# Mutating a nanobody against a DUF1285 protein

The target is a bacterial DUF1285 domain-containing protein, possibly one domain of it: MESELKEMIIPKEDALFWLDKNGVWHGENGKFEHPKIIRHFNASIKKDDMGYHLCQPREGFLEKVYFTYEDTALFVIDIIEEKDAQLTLLLSTREPLILEPGQLYTCNDNLYVQTPEHCIKFSQRALVKISAFLEDDGENLCLDLGGVLHEIPEKDVCNSGQ

The binder starts as this nanobody, numbered sequentially along the chain: QVQLVETGGGLVQAGGSLRLSCVASGGTSRIYAMGWFRQAPGKERDFVAGILTINDDTYYQDSVKGRFTISRDNAKNTVYLQMNSLKPEDTAVYYCKADLRTEFSGYEPVEVWGRGTLVTVSS

Computed backbone of the complex, before any changes:
Amino acid sequence: MESELKEMIIPKEDALFWLDKNGVWHGENGKFEHPKIIRHFNASIKKDDMGYHLCQPREGFLEKVYFTYEDTALFVIDIIEEKDAQLTLLLSTREPLILEPGQLYTCNDNLYVQTPEHCIKFSQRALVKISAFLEDDGENLCLDLGGVLHEIPEKDVCNSGQ
Amino acid sequence: QVQLVETGGGLVQAGGSLRLSCVASGGTSRIYAMGWFRQAPGKERDFVAGILTINDDTYYQDSVKGRFTISRDNAKNTVYLQMNSLKPEDTAVYYCKADLRTEFSGYEPVEVWGRGTLVTVSS
């Protein structure tokens, strides 16, 4: 990776696209529908001290477009059950994340993973898939991994990535 | 829609100078680079000079280095090409180009061209 490319910074108020609460990209002409463009955008999401942006090389410079997002910039899109009672989450960037149960919480009927760097929202499809591992122990929602219950706290305020 | 209008072309003697202007209008906040190209009769269009909007970095074809200078107005909607020490081989139609970002950014870049301005250098 080049380390000295000049950066073109486009602040979020000047971005031509934004990400809604369901992980759908929107532009000037409505919602994005072409799978290759959507995959490219999702794969280009990065974060730095100024926030989430699309980071793309261009001829002679690195374009960073900061964008508005309604809830989170990253989503869990799929769940992979591993042999050792672990779950691997597939992110909207297509990168895997090993689930640490203590990172889960619910807020406003949505499920989130809070890592040190990111707040990641489960898509509706991923929520349906993980529901096979969810149990109510009479007081709290829990994740059942291999017979071990992990409490999932409910939060009143969703700190989802602003 | 971004539109580009070039001015400043004309007839000049070898060794003389001209200053070309390119005024951009329309969605100009989308412009990330502007530049000049030229096309002599019977030849392909060639790069002359370019400037980036982020930091005003400039680039030149080797044959014009030291003779031509590209610059931008502080208002950021006008680009100039100062052409000094002109030679007959500089005779061409000079075109302004702008490179635009779109909602699909690096997936689908867009360029816009002006109509051109004729520069004739006589001996």

All structures and outcomes here are computed predictions, untested by experiment.

## 1. Y59T

What does Y59T, in the binder's CDR2, do to the starting design?

The two are about level by the score. The start has no reliably placed binding pose, and T59 finds no consistent target contact. The baseline, meaning the best design so far, remains the start.

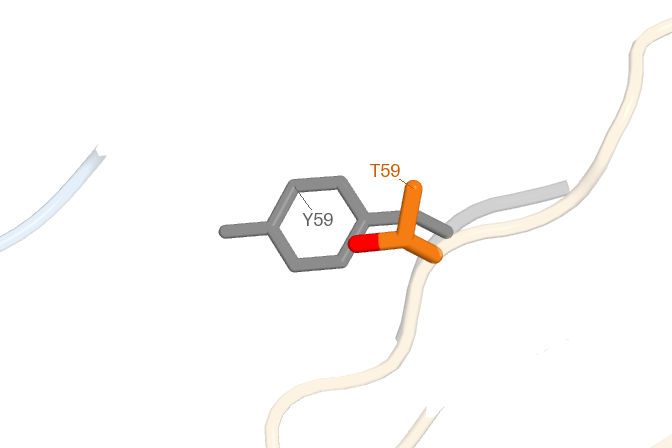
Y59T, with no target residue near enough to draw; close-ups show old side chains in gray, new ones in orange and target residues in blue. Throughout, dashed lines are the polar contacts of just the one model drawn; a bond that most other predictions lack is treated as absent in the text.

## 2. Y107S

How does Y107S, replacing a CDR3 ring with a small polar group, fare?

It is inferior by the score and is dropped. Neither version docks convincingly, so contacts cannot explain the difference.

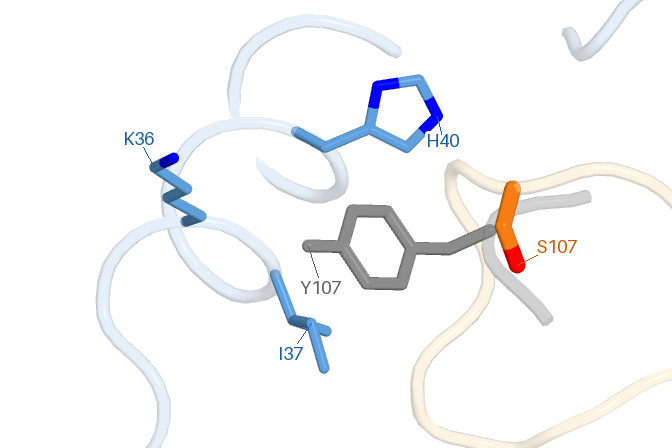
Y107S beside target K36, I37 and H40.

## 3. I54R

What follows when I54R adds a positive charge to CDR2?

The score hardly moves, and the pose stays uncertain. The baseline keeps I54.

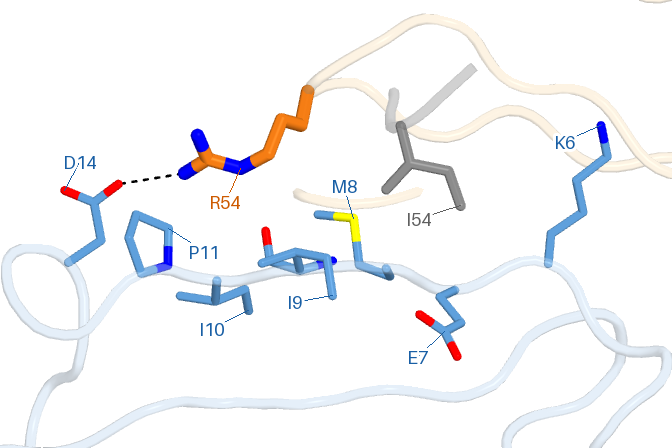
I54R with target K6 through P11 and D14.

## 4. Y32E

And Y32E, which puts an acid in CDR1?

The score rates it inferior, so Y32 stays. Again there is no trustworthy pose from which to draw a reason.

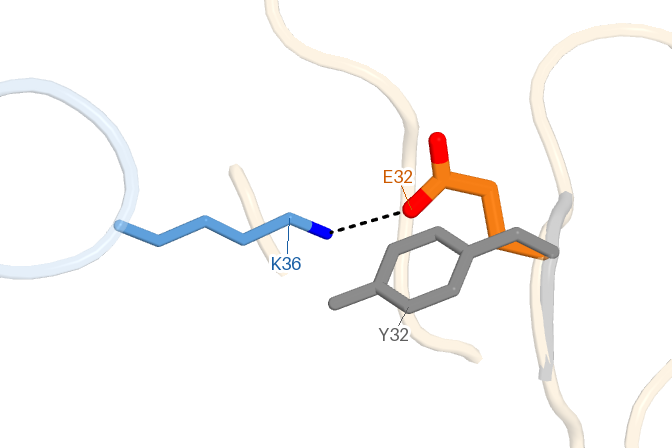
Y32E near target K36, with the old binder laid onto the new pose.

## 5. R101L

What comes of removing a CDR3 charge with R101L?

This design is inferior by the score and is set aside. Its placement is too uncertain to say why.

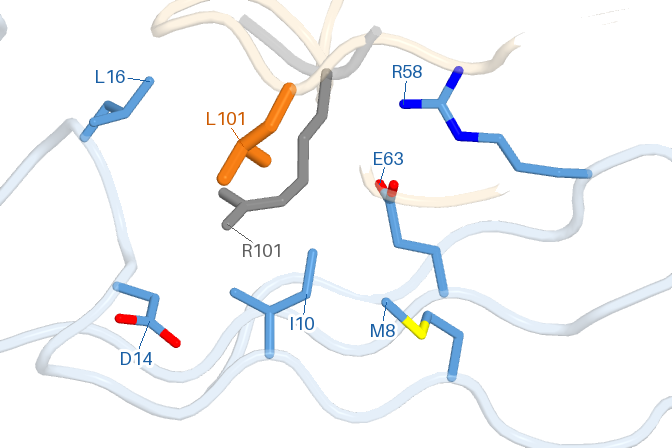
R101L with target residues including I10, D14 and L16.

## 6. L52F

How does L52F, in CDR2, compare?

It is far superior by the score and becomes the baseline. A defined pose emerges, with F52 against target K6, E7, M8 and F61, all in or beside strands. The broad ring probably anchors the binder by covering the methionine, the phenylalanine and the nonpolar stems of the charged residues more fully than leucine can.

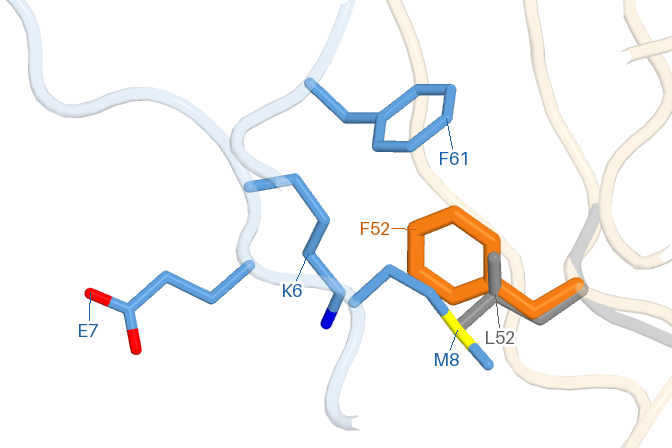
L52F with target K6, E7, M8 and F61, the old binder laid onto the new pose.

## 7. Y32Q

What does Y32Q do to this baseline?

The score is essentially unchanged, and Y32 is retained. The tyrosine touches target M8, I10, R58, F61 and E63, hydrogen bonding to R58 and E63. Glutamine preserves only the M8 packing and the E63 bond, while binder I54 and R101 switch partners. The ring's extra contacts appear dispensable.

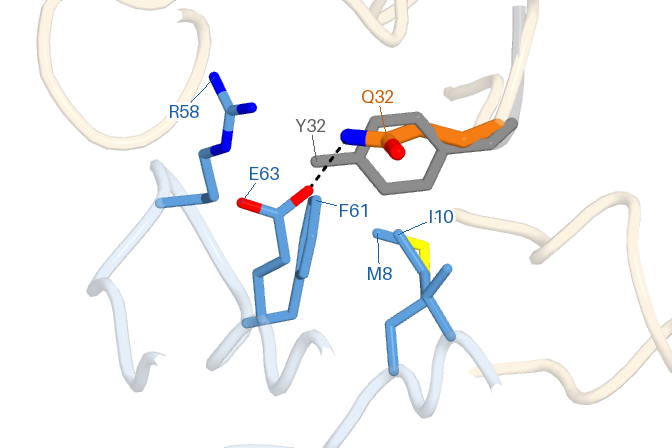
Y32Q among target M8, I10, R58, F61 and E63.

## 8. G106P

What happens when G106P stiffens CDR3?

By the score it is superior, and it joins L52F in the baseline. Glycine offers only a backbone hydrogen bond to target Q56. Proline nestles against target F17, F41, L54 and Q56, and its backbone bonds to H40. Filling this largely hydrophobic site while restraining the loop plausibly explains the gain.

Nearby, binder S105 gains a backbone bond to target R58. Binder Y32 lets go of R58, and binder K97 loses its bond to the target's E59 backbone.

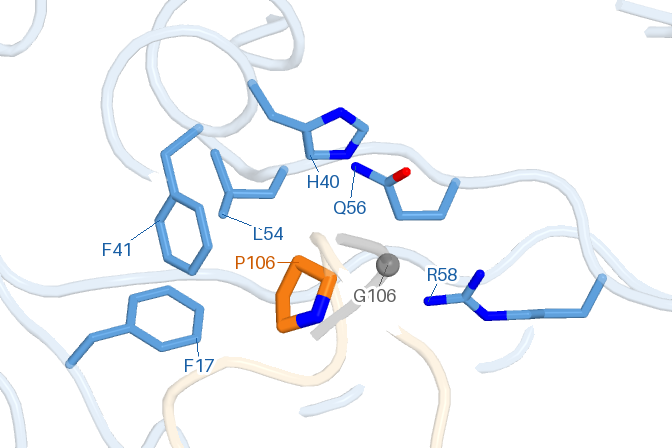
G106P with target F17, H40, F41, L54, Q56 and R58.

## 9. Y59T

How does Y59T fare now that the binder has a pose?

It proves inferior by the score and is not kept. Y59 lies against target K6, G60 and F61, whereas threonine only grazes K6. Binder F52 also loses target E7, and framework F37 loses target E59. In this setting, the shorter side chain seems to leave that surface poorly covered.

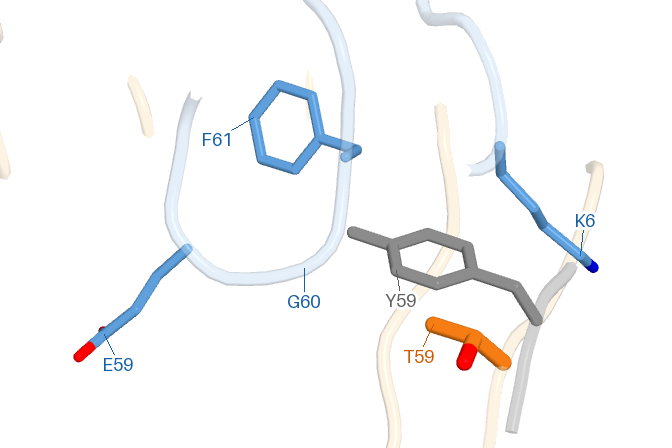
Y59T beside target K6, E59, G60 and F61.

## 10. I54Y

What about a larger CDR2 side chain, with I54Y?

The score shows no real difference, so I54 stays. Isoleucine rests on target M8, while tyrosine reaches I9 and P11 instead. Trading one nonpolar contact for others apparently brings no net gain.

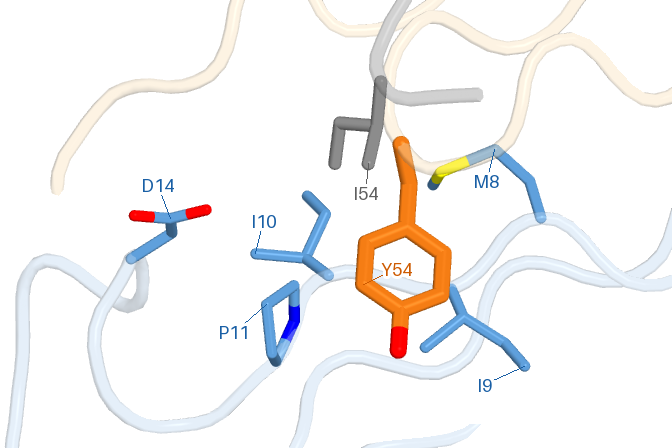
I54Y alongside target M8, I9, I10, P11 and D14.

## 11. Y32W, D57S and F104L

What do Y32W, D57S and F104L, one in each CDR, do together?

The combination is inferior by the score, and the baseline stands. W32 keeps target M8 and I10 and reaches D14, but gives up F61 and the E63 hydrogen bond. S57 replaces a salt bridge to target K6 with a hydrogen bond. L104 still meets target F32 and I37, though with a smaller side chain. Any of these could contribute.

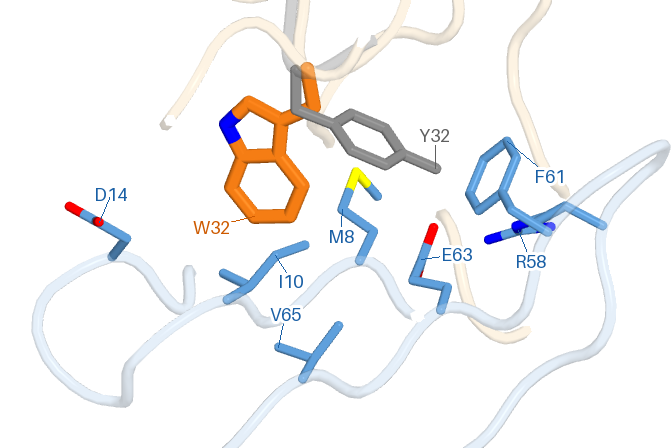
Y32W with target residues including M8, I10, D14, F61 and E63.

## 12. R101L

What does R101L do in the docked binder?

This time it ties by the score and is left out. Arginine hydrogen bonds to the target's D14 backbone and touches L16. Leucine loses the bond but contacts both I10 and L16, so nonpolar packing may compensate.

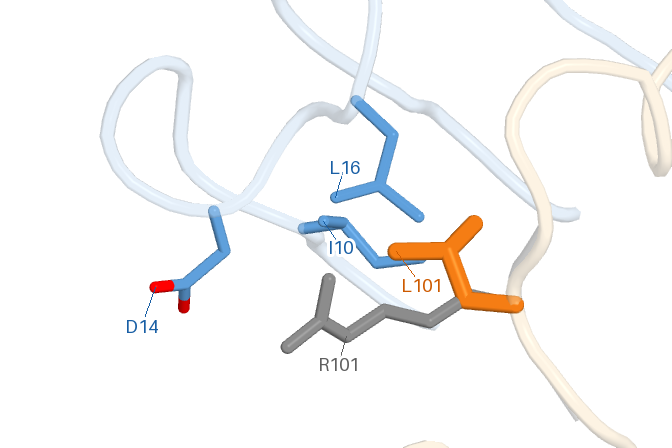
R101L with target I10, D14 and L16.

## 13. Y32T

How does the binder respond to Y32T?

It is comparable by the score, leaving the baseline unchanged. Of the tyrosine's target partners, M8, I10, F61 and E63, threonine keeps just M8. As with glutamine, losing the ring costs little, and here even the E63 bond looks optional.

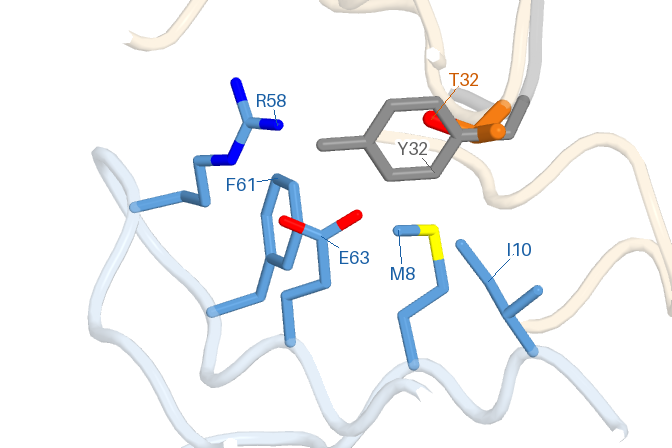
Y32T among target M8, I10, R58, F61 and E63.

## 14. Y32D, D57I and Y59R

What results from combining Y32D in CDR1 with D57I and Y59R in CDR2?

The design is far inferior by the score and is discarded. The pose itself becomes unreliable. Judging from the baseline, D32 would bring an acid near target E63, I57 cannot form the salt bridge to K6, and R59 would put a positive charge near that lysine. These are plausible penalties, but their shares cannot be separated.

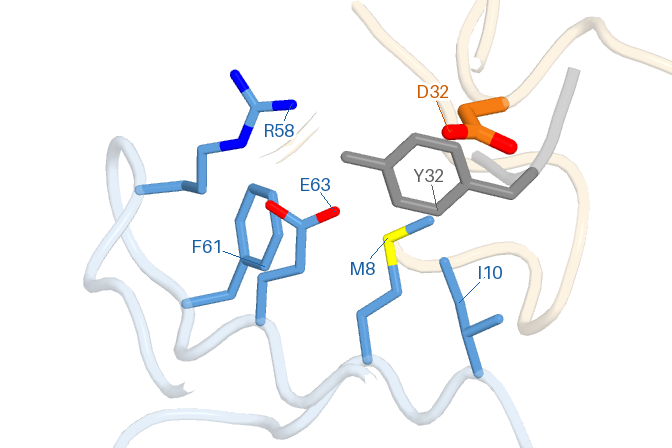
Y32D with target M8, I10, R58, F61 and E63.

## 15. F104G

What is the effect of F104G in CDR3?

The score finds it far inferior, so F104 remains. The ring presses against target F32 and I37, while glycine merely brushes these and F41. Binder S105 also loses its backbone bond to target R58, and a new salt bridge from binder D99 to R58 fails to rescue the design. Lost hydrophobic burial and a looser loop are the likely causes.

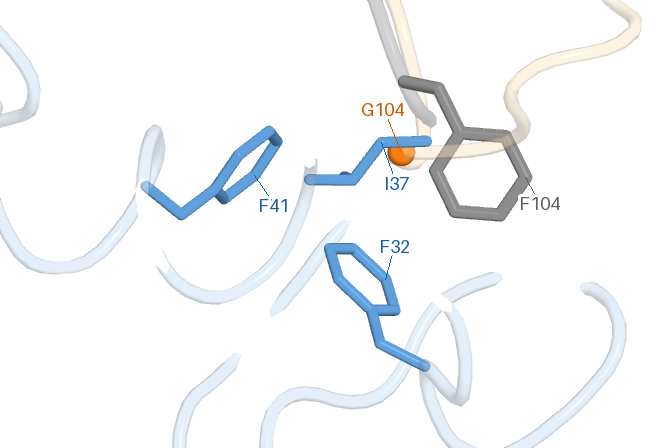
F104G beside target F32, I37 and F41.

## 16. A33V, Y59T and R101L

How does A33V, in CDR1, fare together with Y59T and R101L?

The trio is superior by the score, and all three mutations are carried forward. V33 meets target F61, as alanine does, with more nonpolar bulk. T59 loses tyrosine's packing on target G60 and F61, but keeps K6 and hydrogen bonds to the G60 backbone. L101 keeps target L16 and gives up the D14 bond. Elsewhere, framework F47 settles against target E59 and G60, binder Y107 gains target F41, and binder E111 no longer sits close to the like-charged target E59.

On the same baseline, Y59T alone is inferior and R101L alone is neutral. A33V is never tried alone, so the gain may come from it or from the mutations acting together.

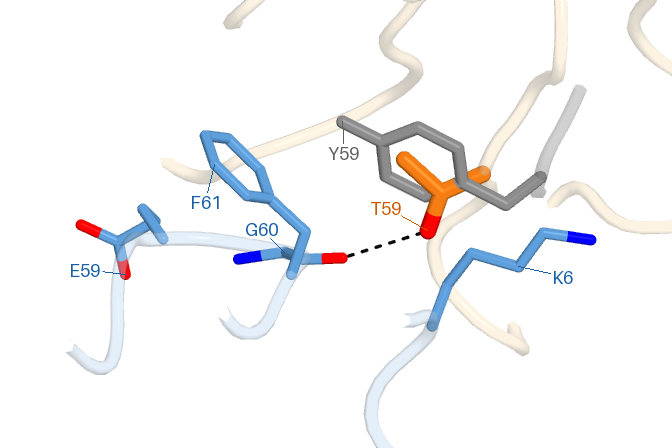
Y59T with target K6, E59, G60 and F61.

## What this target wants from a binder

Design 16 is the overall best, far superior to the start by the score, with a confidently predicted interface. It carries A33V, L52F, Y59T, R101L and G106P.

Its sequence is: QVQLVETGGGLVQAGGSLRLSCVASGGTSRIYVMGWFRQAPGKERDFVAGIFTINDDTTYQDSVKGRFTISRDNAKNTVYLQMNSLKPEDTAVYYCKADLLTEFSPYEPVEVWGRGTLVTVSS

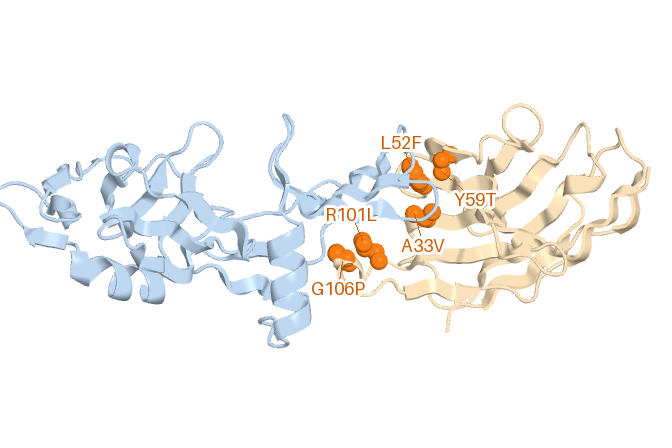
The final complex, with the target in pale blue, the binder in pale orange and side chains that differ from the start as orange spheres.

The predictions favor hydrophobic anchors on two patches. One takes an aromatic ring at binder position 52, against target M8 and F61, with V33 and I54 alongside. The other takes CDR3, with a bulky F104 on target F32 and I37, and a compact, rigid P106 against F17, F41 and L54. Binder Y107 lies along the target helix bearing K36, I37, H40 and F41.

Polar contacts accompany these anchors, although their individual worth is not isolated. Binder D57 pairs with target K6, binder R30 with target E28, and binder E103 hydrogen bonds to target E28 and N29.

The modelled interface tolerates glutamine or threonine at binder position 32, tyrosine at 54, and arginine or leucine at 101. Threonine at 59 is favored only in company with V33 and L101. The predictions argue most strongly against stripping the side chain from 104, and more tentatively against serine at 107, an acid at 32, or changes that remove the negative charge facing target K6.